Designing a helical minibinder against MraZ

The starting design is a 93-residue minibinder that lays two helices against the transcriptional regulator MraZ from Chitinivibrio alkaliphilus. All the structures and binding effects described here are computed, and none is measured.

Target sequence: MIVGDSVINRFIGTYEYSVDSKGRVNVPAKFRRSIDSCSDTTLYIRMAPNNALWIYPEDVWQAEAEKLARLPKTPKNLKYYSMVYRSMTDSVIDSQGRITISGKQLSHVGTASKVALVGMGDFIEVIHPDALVQDTEDFDELFYSAAAEFEHE

Starting binder: HMTEEEKKERRKKLLELAEKLFDFAFESFERRRKYLEENAKLAIKMAKNGDLDVADAFNIMRNSLKYFRDWMEKMIERLEAAIEFLERVARKL

Here is the predicted structure of the unmutated complex.
Amino acid sequence: MIVGDSVINRFIGTYEYSVDSKGRVNVPAKFRRSIDSCSDTTLYIRMAPNNALWIYPEDVWQAEAEKLARLPKTPKNLKYYSMVYRSMTDSVIDSQGRITISGKQLSHVGTASKVALVGMGDFIEVIHPDALVQDTEDFDELFYSAAAEFEHE
Amino acid sequence: HMTEEEKKERRKKLLELAEKLFDFAFESFERRRKYLEENAKLAIKMAKNGDLDVADAFNIMRNSLKYFRDWMEKMIERLEAAIEFLERVARKL
Repeated sequence: MIVGDSVINRFIGTYEYSVDSKGRVNVPAKFRRSIDSCSDTTLYIRMAPNNALWIYPEDVWQAEAEKLARLPKTPKNLKYYSMVYRSMTDSVIDSQGRITISGKQLSHVGTASKVALVGMGDFIEVIHPDALVQDTEDFDELFYSAAAEFEHE
Repeated sequence: HMTEEEKKERRKKLLELAEKLFDFAFESFERRRKYLEENAKLAIKMAKNGDLDVADAFNIMRNSLKYFRDWMEKMIERLEAAIEFLERVARKL
């Protein structure tokens, strides 16, 4: 495998979008260009840990599905396998650049009004916007700057 | 060793940084409060209209409250640090 291939840098960046009454949400133009370069533009959406969704392009989902199929068939792993597939929907990006998130998936994320789409390299994560900790990190940067300037003198 | 002009400039910079810090904190709080309100109201509206299962609407409300609580816990830690810092500043003025 060659490290640094475009597959592992397909999705980078964080975007916030409103969700409409039908559960549709924009996909950033930057992400759509990466998806449009694939032979199959179907996206697979599953529920993920920490109240997130993970959205996979076809090729990435195929690799993940093979990993799931190879898990030992313990009761724990069979329950996990079932949870993943029962939570899963597929969606094609519509002519307006949007995908559909189900009501059950919105409930899992804990939002009806807005989501954050986070590029995770080869997949997209969907989370509640308040799960982003950037504001606390920005606060810390500002605060430590102020404290450091004062304490140095 | 600082001159009186250097001390005045340092105090001006500290006040400017404090202003930015408070403005940022207020903006962050208002944004999160607004999302909590919008989520709760929309989830209730969608459930009343039949666009969302009632159980899912309550789940959204519960999860929104958990996110707000988690953020508040993190901000309490920062508030305590800011209080301690301001106490040190006050003693040096």

Residues numbered above 100 belong to the target, and lower numbers belong to the binder unless marked otherwise. At one end of the interface, Leu14, Leu21, Phe24 and Phe85 meet a hydrophobic stretch containing Phe139, Phe143 and Phe150. In the middle, Arg32 forms salt bridges with Asp130 and Asp135. At the other end, Asn39, Leu42, Ile60 and Asn63 lie along the segment from Leu106 to Ser113. Each design is built on the current lead and compared with it, beginning with this one.

1. What does Phe85Leu do? It is predicted to be neutral. Leucine lies against Phe143, Ala147 and Phe150 just as phenylalanine does, which suggests that a smaller hydrophobic side chain can serve here. The starting design remains the current lead.

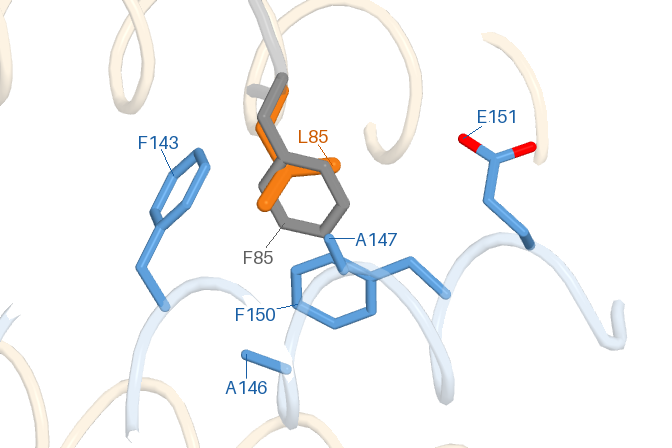
Phe85Leu beside target Phe143, Ala147 and Phe150, with the old side chain in gray, the new one in orange and target residues in blue. Only one of the repeated predictions is pictured each time, with dashes for its possible hydrogen bonds; the text goes by what most predictions agree on, which may be fewer bonds.

2. How do Leu21Phe, Asn63Tyr and Arg88Leu fare together? They come out about level in the prediction and are not kept. Phe21 retains Phe139 but loses Leu142 and Phe143. Tyr63 trades a hydrogen bond to the Ser107 backbone for one to target Asn51, and Leu88 gives up the salt bridge with Glu151. Gains and losses may cancel, or each may be small.

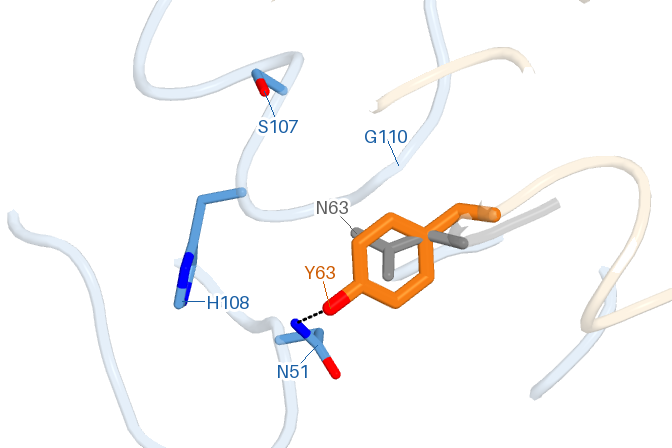
Asn63Tyr with target Asn51, Ser107, His108 and Gly110.

3. What about Arg88Tyr alone? The predicted effect is neutral, and the current lead stands. In the second helix, the salt bridge with Glu151 gives way to a tyrosine resting against Phe150, apparently an even exchange.

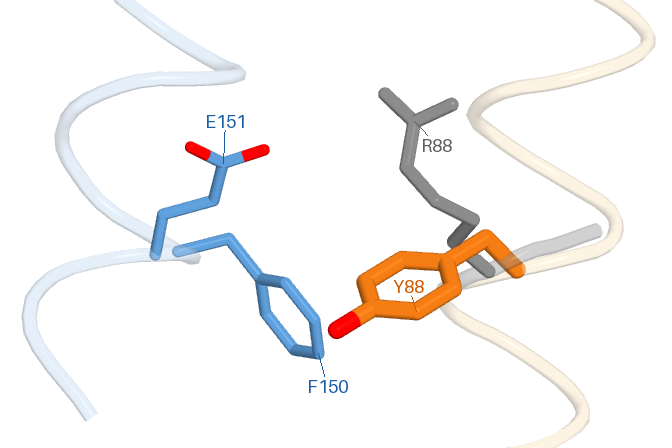
Arg88Tyr with target Phe150 and Glu151.

4. How does Arg88Gln compare? It too is predicted to be neutral, so arginine stays. Glutamine loses the salt bridge and only grazes Phe150. With so little replacing it, the bridge to Glu151 seems to contribute little, as is common for charge pairs exposed to water.

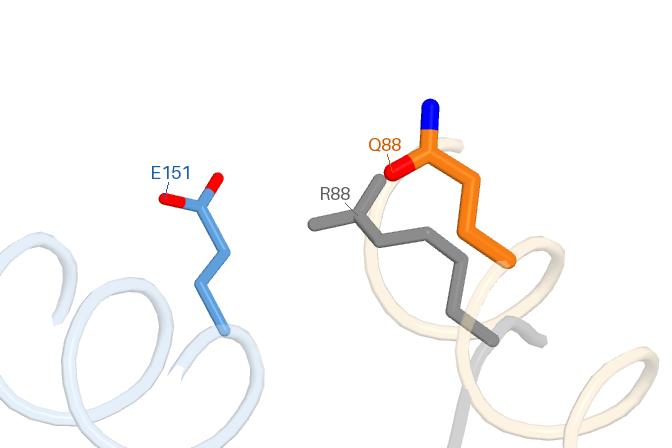
Arg88Gln with target Glu151.

5. What happens with Ser28Asp, Arg32Lys and Phe85Leu? The prediction is about unchanged, and none is carried forward. Asp28 loses serine's hydrogen bond to Asp135. Lys32 keeps the salt bridge with Asp130 but drops the one with Asp135, along with hydrogen bonds to the target backbone. Leu85 now touches Ala146 and Phe150. The contacts do not explain why these losses cost so little.

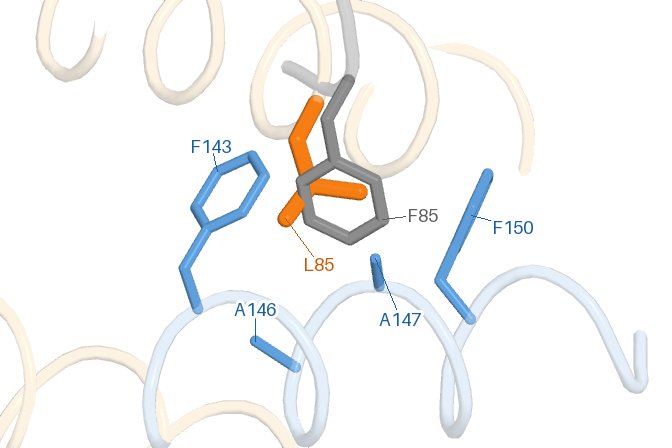
Phe85Leu with target Phe143, Ala146, Ala147 and Phe150.

6. What is the effect of Leu17Ala? This substitution in the first helix is predicted to be neutral and is set aside. Leucine sits against Ala146, which alanine scarcely reaches, so that contact appears to be worth little.

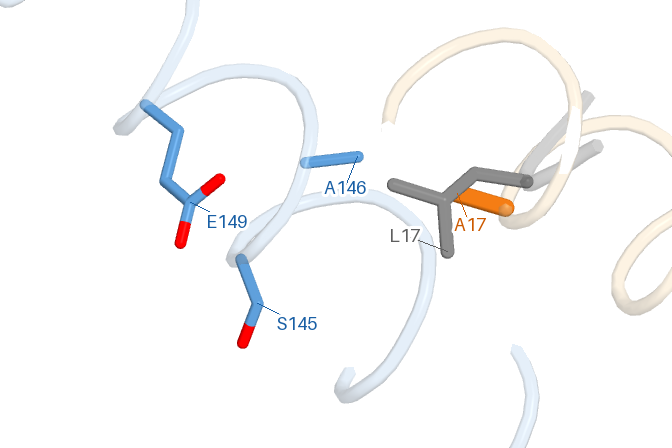
Leu17Ala with target Ser145, Ala146 and Glu149.

7. What does Leu42Gln do? It comes out far ahead in the prediction and becomes the current lead. Glutamine keeps leucine's packing against Ala112 and Ser113 and adds hydrogen bonds to the backbone of target Val19 and Asp20. Nearby, Met46 meets target Ser21, and Asp51 forms a salt bridge with target Lys22. The likely reason for the gain is that an amide can pair with the loop's exposed backbone groups, which leucine cannot do.

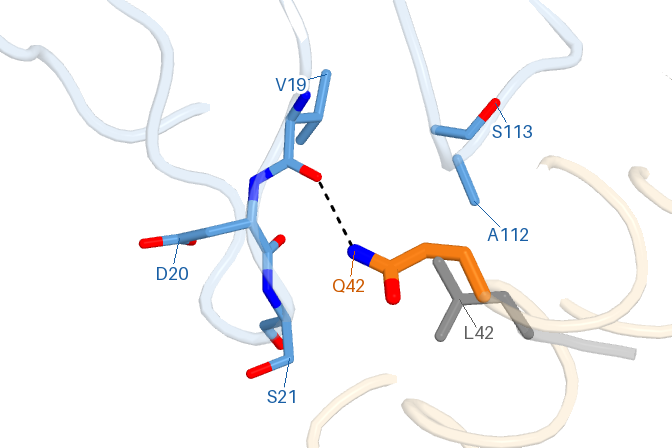
Leu42Gln with target Val19, Asp20, Ser21, Ala112 and Ser113.

8. How do Leu14Val and Met46Trp fare? The pair is predicted to be deleterious and is dropped. Val14 keeps Phe150 and adds Glu149, while Trp46 spreads from target Ser21 onto target Val19, Asp20 and Ala112. Gln42, however, loses its hydrogen bond to target Val19. The bulky ring may be crowding the glutamine, though the valine could also be responsible.

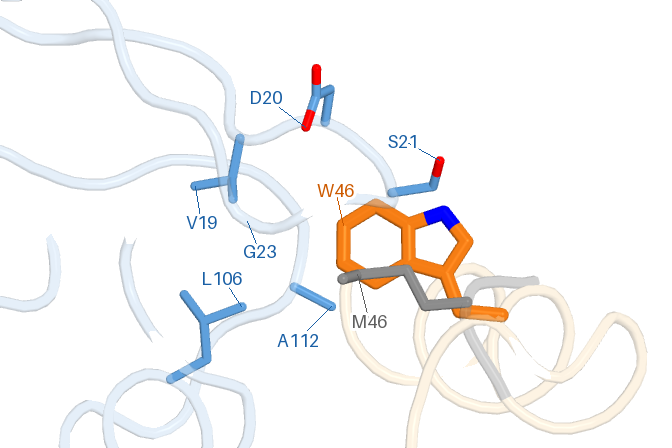
Met46Trp with target Val19, Asp20, Ser21 and Ala112.

9. What follows from Ala25Gln with Ala81Ser? The design comes out behind in the prediction, so both alanines stay. Gln25 presses on Phe139, which alanine only brushes, and Ser81 keeps the contact with Phe143. Meanwhile Leu21 loses Phe139, and Trp71 loses its hydrogen bond to Asp135. Both substitutions put polar groups against aromatic rings, plausibly a poor match for this greasy surface.

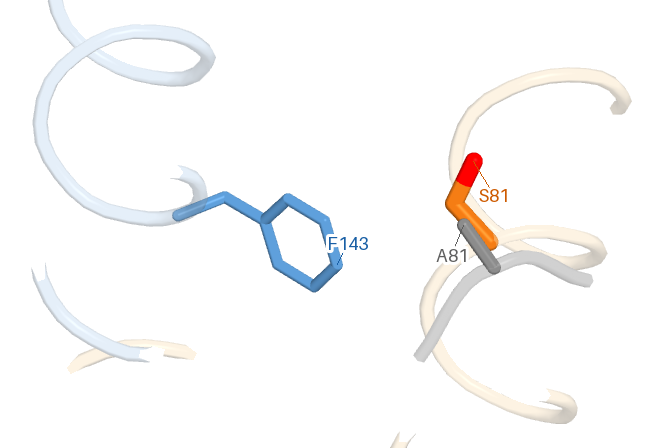
Ala81Ser with target Phe143.

10. What do Asn63Lys and Leu86Phe do together? They are predicted to be beneficial, and both enter the current lead. Asn63 hydrogen bonds to the Gly110 backbone, whereas lysine reaches target Asn51 and the backbone of Ser107 and His108. Those residues end a target helix, where free carbonyls suit a positive charge. Position 86 has no lasting target contact before or after, so lysine is the likelier contributor, but the two are not tested separately.

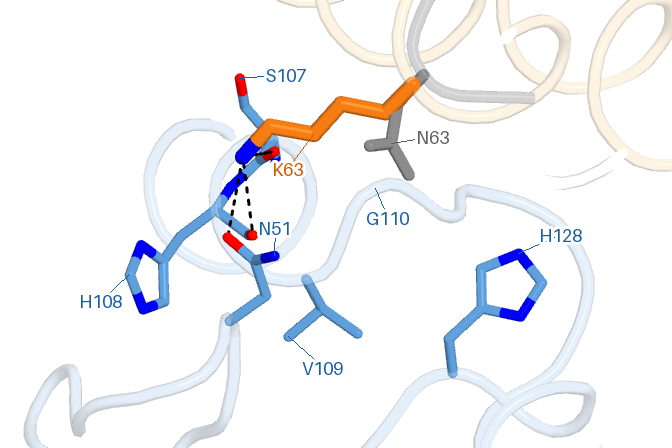
Asn63Lys with target Asn51, Ser107, His108 and Gly110.

11. How about Leu14Met with Ile60Tyr? This design falls far behind in the prediction and is discarded. Met14 touches Phe150 as leucine does. Tyr60 keeps Leu106, Ser107 and Ala112 but loses isoleucine's contacts with Gly110 and Thr111, and Asn39 loses its hydrogen bond to Gly110. Tyrosine may be too large to nestle into this loop, although a cost from methionine cannot be excluded.

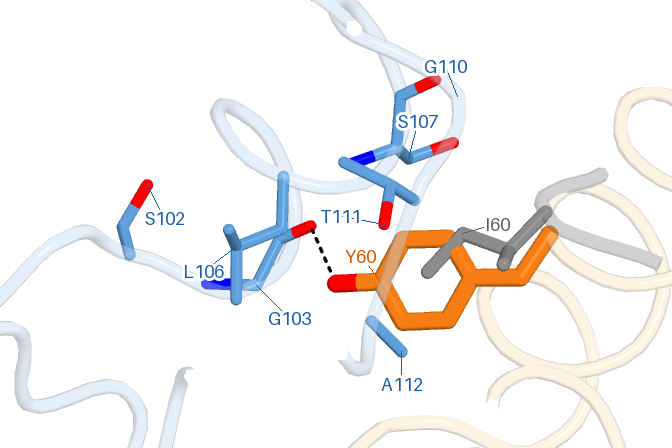
Ile60Tyr with target Leu106, Ser107, Gly110, Thr111 and Ala112.

12. What is the result of Leu52Tyr and Asp56Ala? Together they are predicted to be deleterious, and the current lead holds. Tyr52, in the binder's connecting loop, adds Leu106 to its contact with Gly103. Ala56 gives up the salt bridge with Lys104 and hardly reaches Gly103 or Ser107. Lost contact at position 56 is one possible cause, and extra bulk at 52 is another.

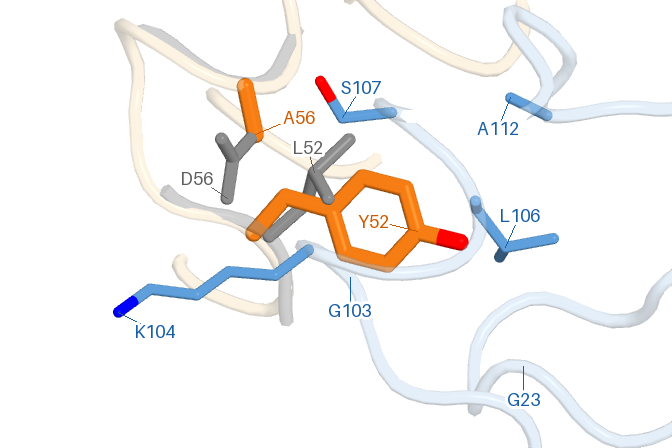
Leu52Tyr and Asp56Ala with target Gly103, Lys104, Leu106 and Ser107.

13. How do Ser64Asn and Arg78Pro perform? They come out behind in the prediction, and neither is kept. Asn64 gains a hydrogen bond to His128, where serine only skims Gly110. Pro78 still touches Phe139 but loses the salt bridge with Asp140. Proline also lacks the backbone hydrogen that a helix relies on, making it the more probable cause.

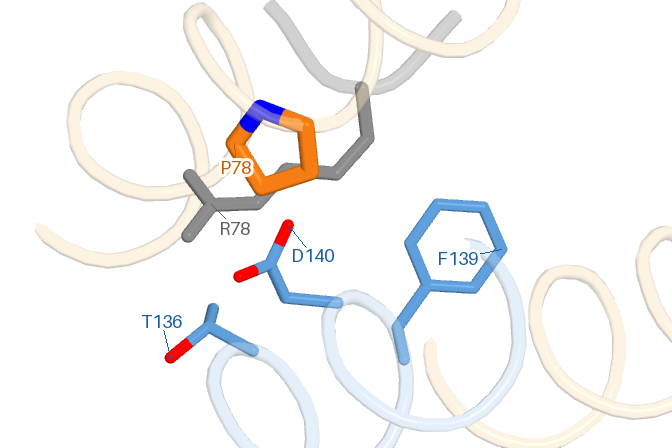
Arg78Pro with target Thr136, Phe139 and Asp140.

14. What comes of Leu17Phe, Asp56Gln and Tyr67Arg? The trio is predicted to be strongly beneficial and becomes the current lead. Leu17 touches Leu142 and Ala146, while phenylalanine lies across Phe143, Ala146, Ala147 and Phe150. Gln56 loses the Lys104 salt bridge but sits against Gly103 and Ser107. Arg67 keeps tyrosine's contacts with His128 and Asp130, bringing positive charge near that aspartate. Fuller hydrophobic packing is an appealing explanation, but this design cannot divide the credit.

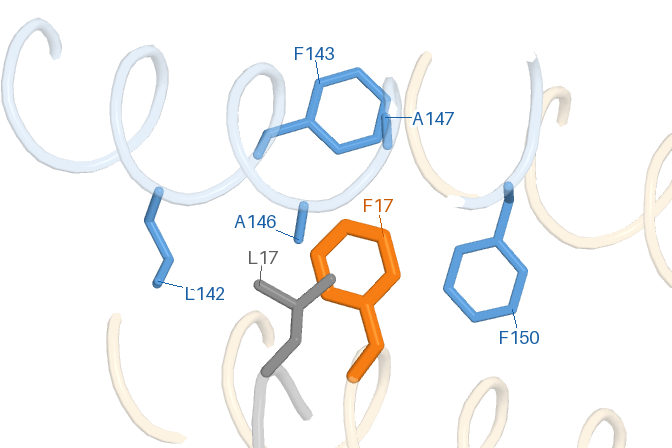
Leu17Phe with target Leu142, Phe143, Ala146, Ala147 and Phe150.

15. What does Gln42Ile do? It is predicted to be strongly deleterious, so glutamine stays. Isoleucine still lies against Ala112 and Ser113 but cannot hydrogen bond to the backbone of target Val19. Leucine and isoleucine both trail glutamine by a wide margin, which points to the amide as the feature that matters.

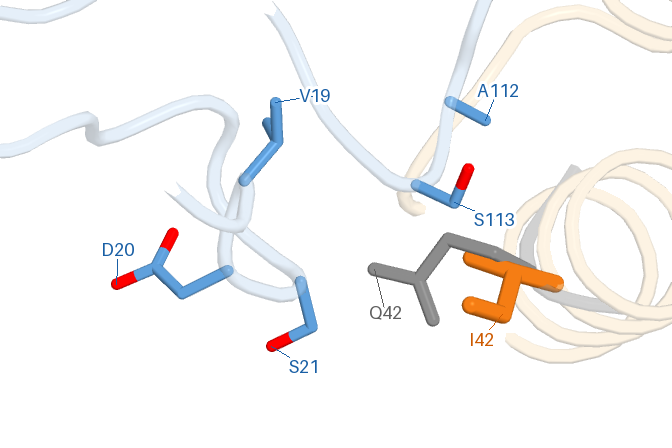
Gln42Ile with target Val19, Asp20, Ser21, Ala112 and Ser113.

16. What about Phe17Lys? Lysine comes out behind in the prediction and is not adopted. It gains a hydrogen bond to Ser145 and a salt bridge with Glu149, and keeps Ala146, but leaves Phe143, Ala147 and Phe150. These polar contacts apparently do not make up for the ring's packing. Since alanine and leucine perform alike here, the position seems to pay off when a side chain reaches the target's aromatic rings.

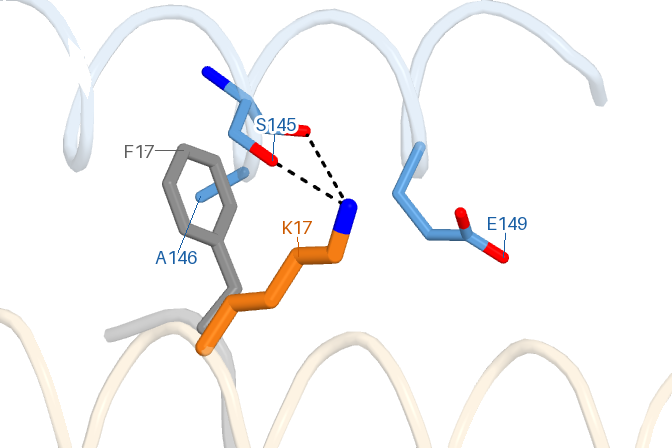
Phe17Lys with target Ser145, Ala146 and Glu149, the old binder laid onto the new pose.

17. How do Arg10Ile and Arg32Leu fare? The prediction puts them far behind, and both arginines are retained. Ile10 keeps Phe150 but loses the salt bridge with Glu153. Leu32 exchanges the bridges with Asp130 and Asp135 for contact with Leu132, and neighboring Tyr35 loses Pro129 and Asp130. Lysine at 32 is tolerated in design 5, so this acidic patch may need a positive charge, though position 10 could share the blame.

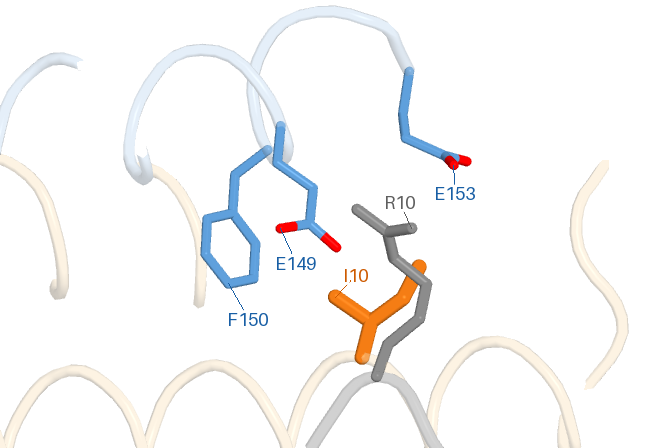
Arg10Ile with target Glu149, Phe150 and Glu153.

18. What is the effect of Glu38Arg? It is predicted to be deleterious, leaving the current lead in place. Both side chains make only glancing contact with Ser113 and Lys114, so direct contacts explain little. Placing a positive charge near Lys114 may be unfavorable, and elsewhere Ser64 loses its hydrogen bond to Gly110.

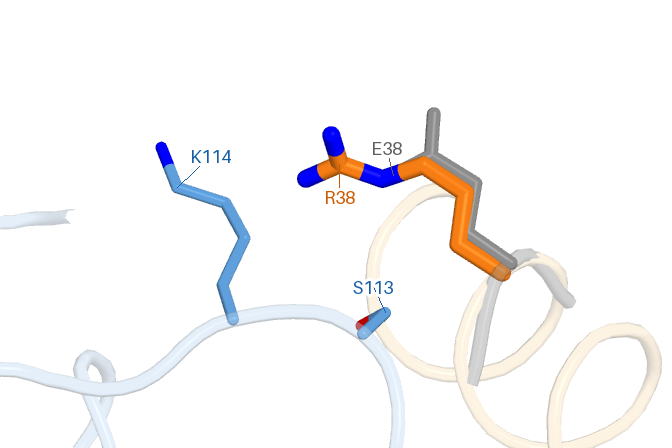
Glu38Arg with target Ser113 and Lys114.

The best design overall is design 14, which carries Leu17Phe, Leu42Gln, Asp56Gln, Asn63Lys, Tyr67Arg and Leu86Phe. It is predicted to bind far better than the starting design, and its interface is modelled with confidence.

Final binder: HMTEEEKKERRKKLLEFAEKLFDFAFESFERRRKYLEENAKQAIKMAKNGDLDVAQAFNIMRKSLKRFRDWMEKMIERLEAAIEFFERVARKL

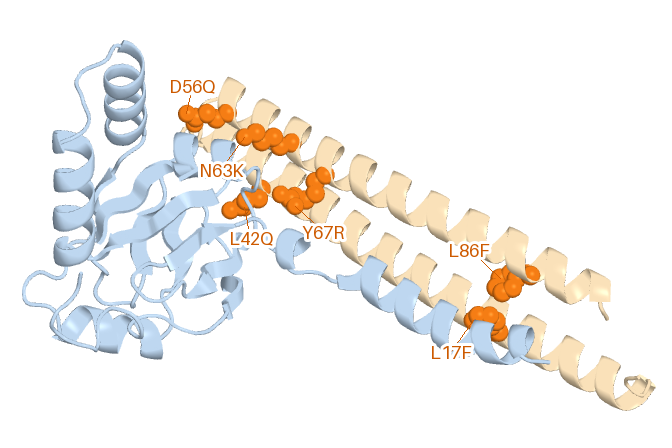
The whole final complex, with the target in pale blue, the binder in pale orange and the side chains that differ from the start as orange spheres.

The predictions favor a binder that matches each region of this MraZ surface. The clearest preference is for glutamine at 42, hydrogen bonding to the backbone at target Val19. Along Phe139, Phe143 and Phe150, they favor hydrophobic coverage: phenylalanine at 17, supported by Leu14, Leu21, Phe24 and phenylalanine or leucine at 85. Position 88 tolerates varied side chains.

With less certainty, because the substitutions come in groups, they favor lysine at 63 by the Ser107 and His108 backbone, a compact hydrophobic residue at 60, and positive charge at 32 and 67 near Asp130. Tyr35 and Asn39 supply hydrogen bonds around Thr111 and are never varied.

The substitutions to avoid, on these predictions, are leucine or isoleucine at 42, lysine at 17 and arginine at 38. Grouped results also caution against large rings at 46, 52 and 60, polar residues at 25 and 81, and proline within the second helix.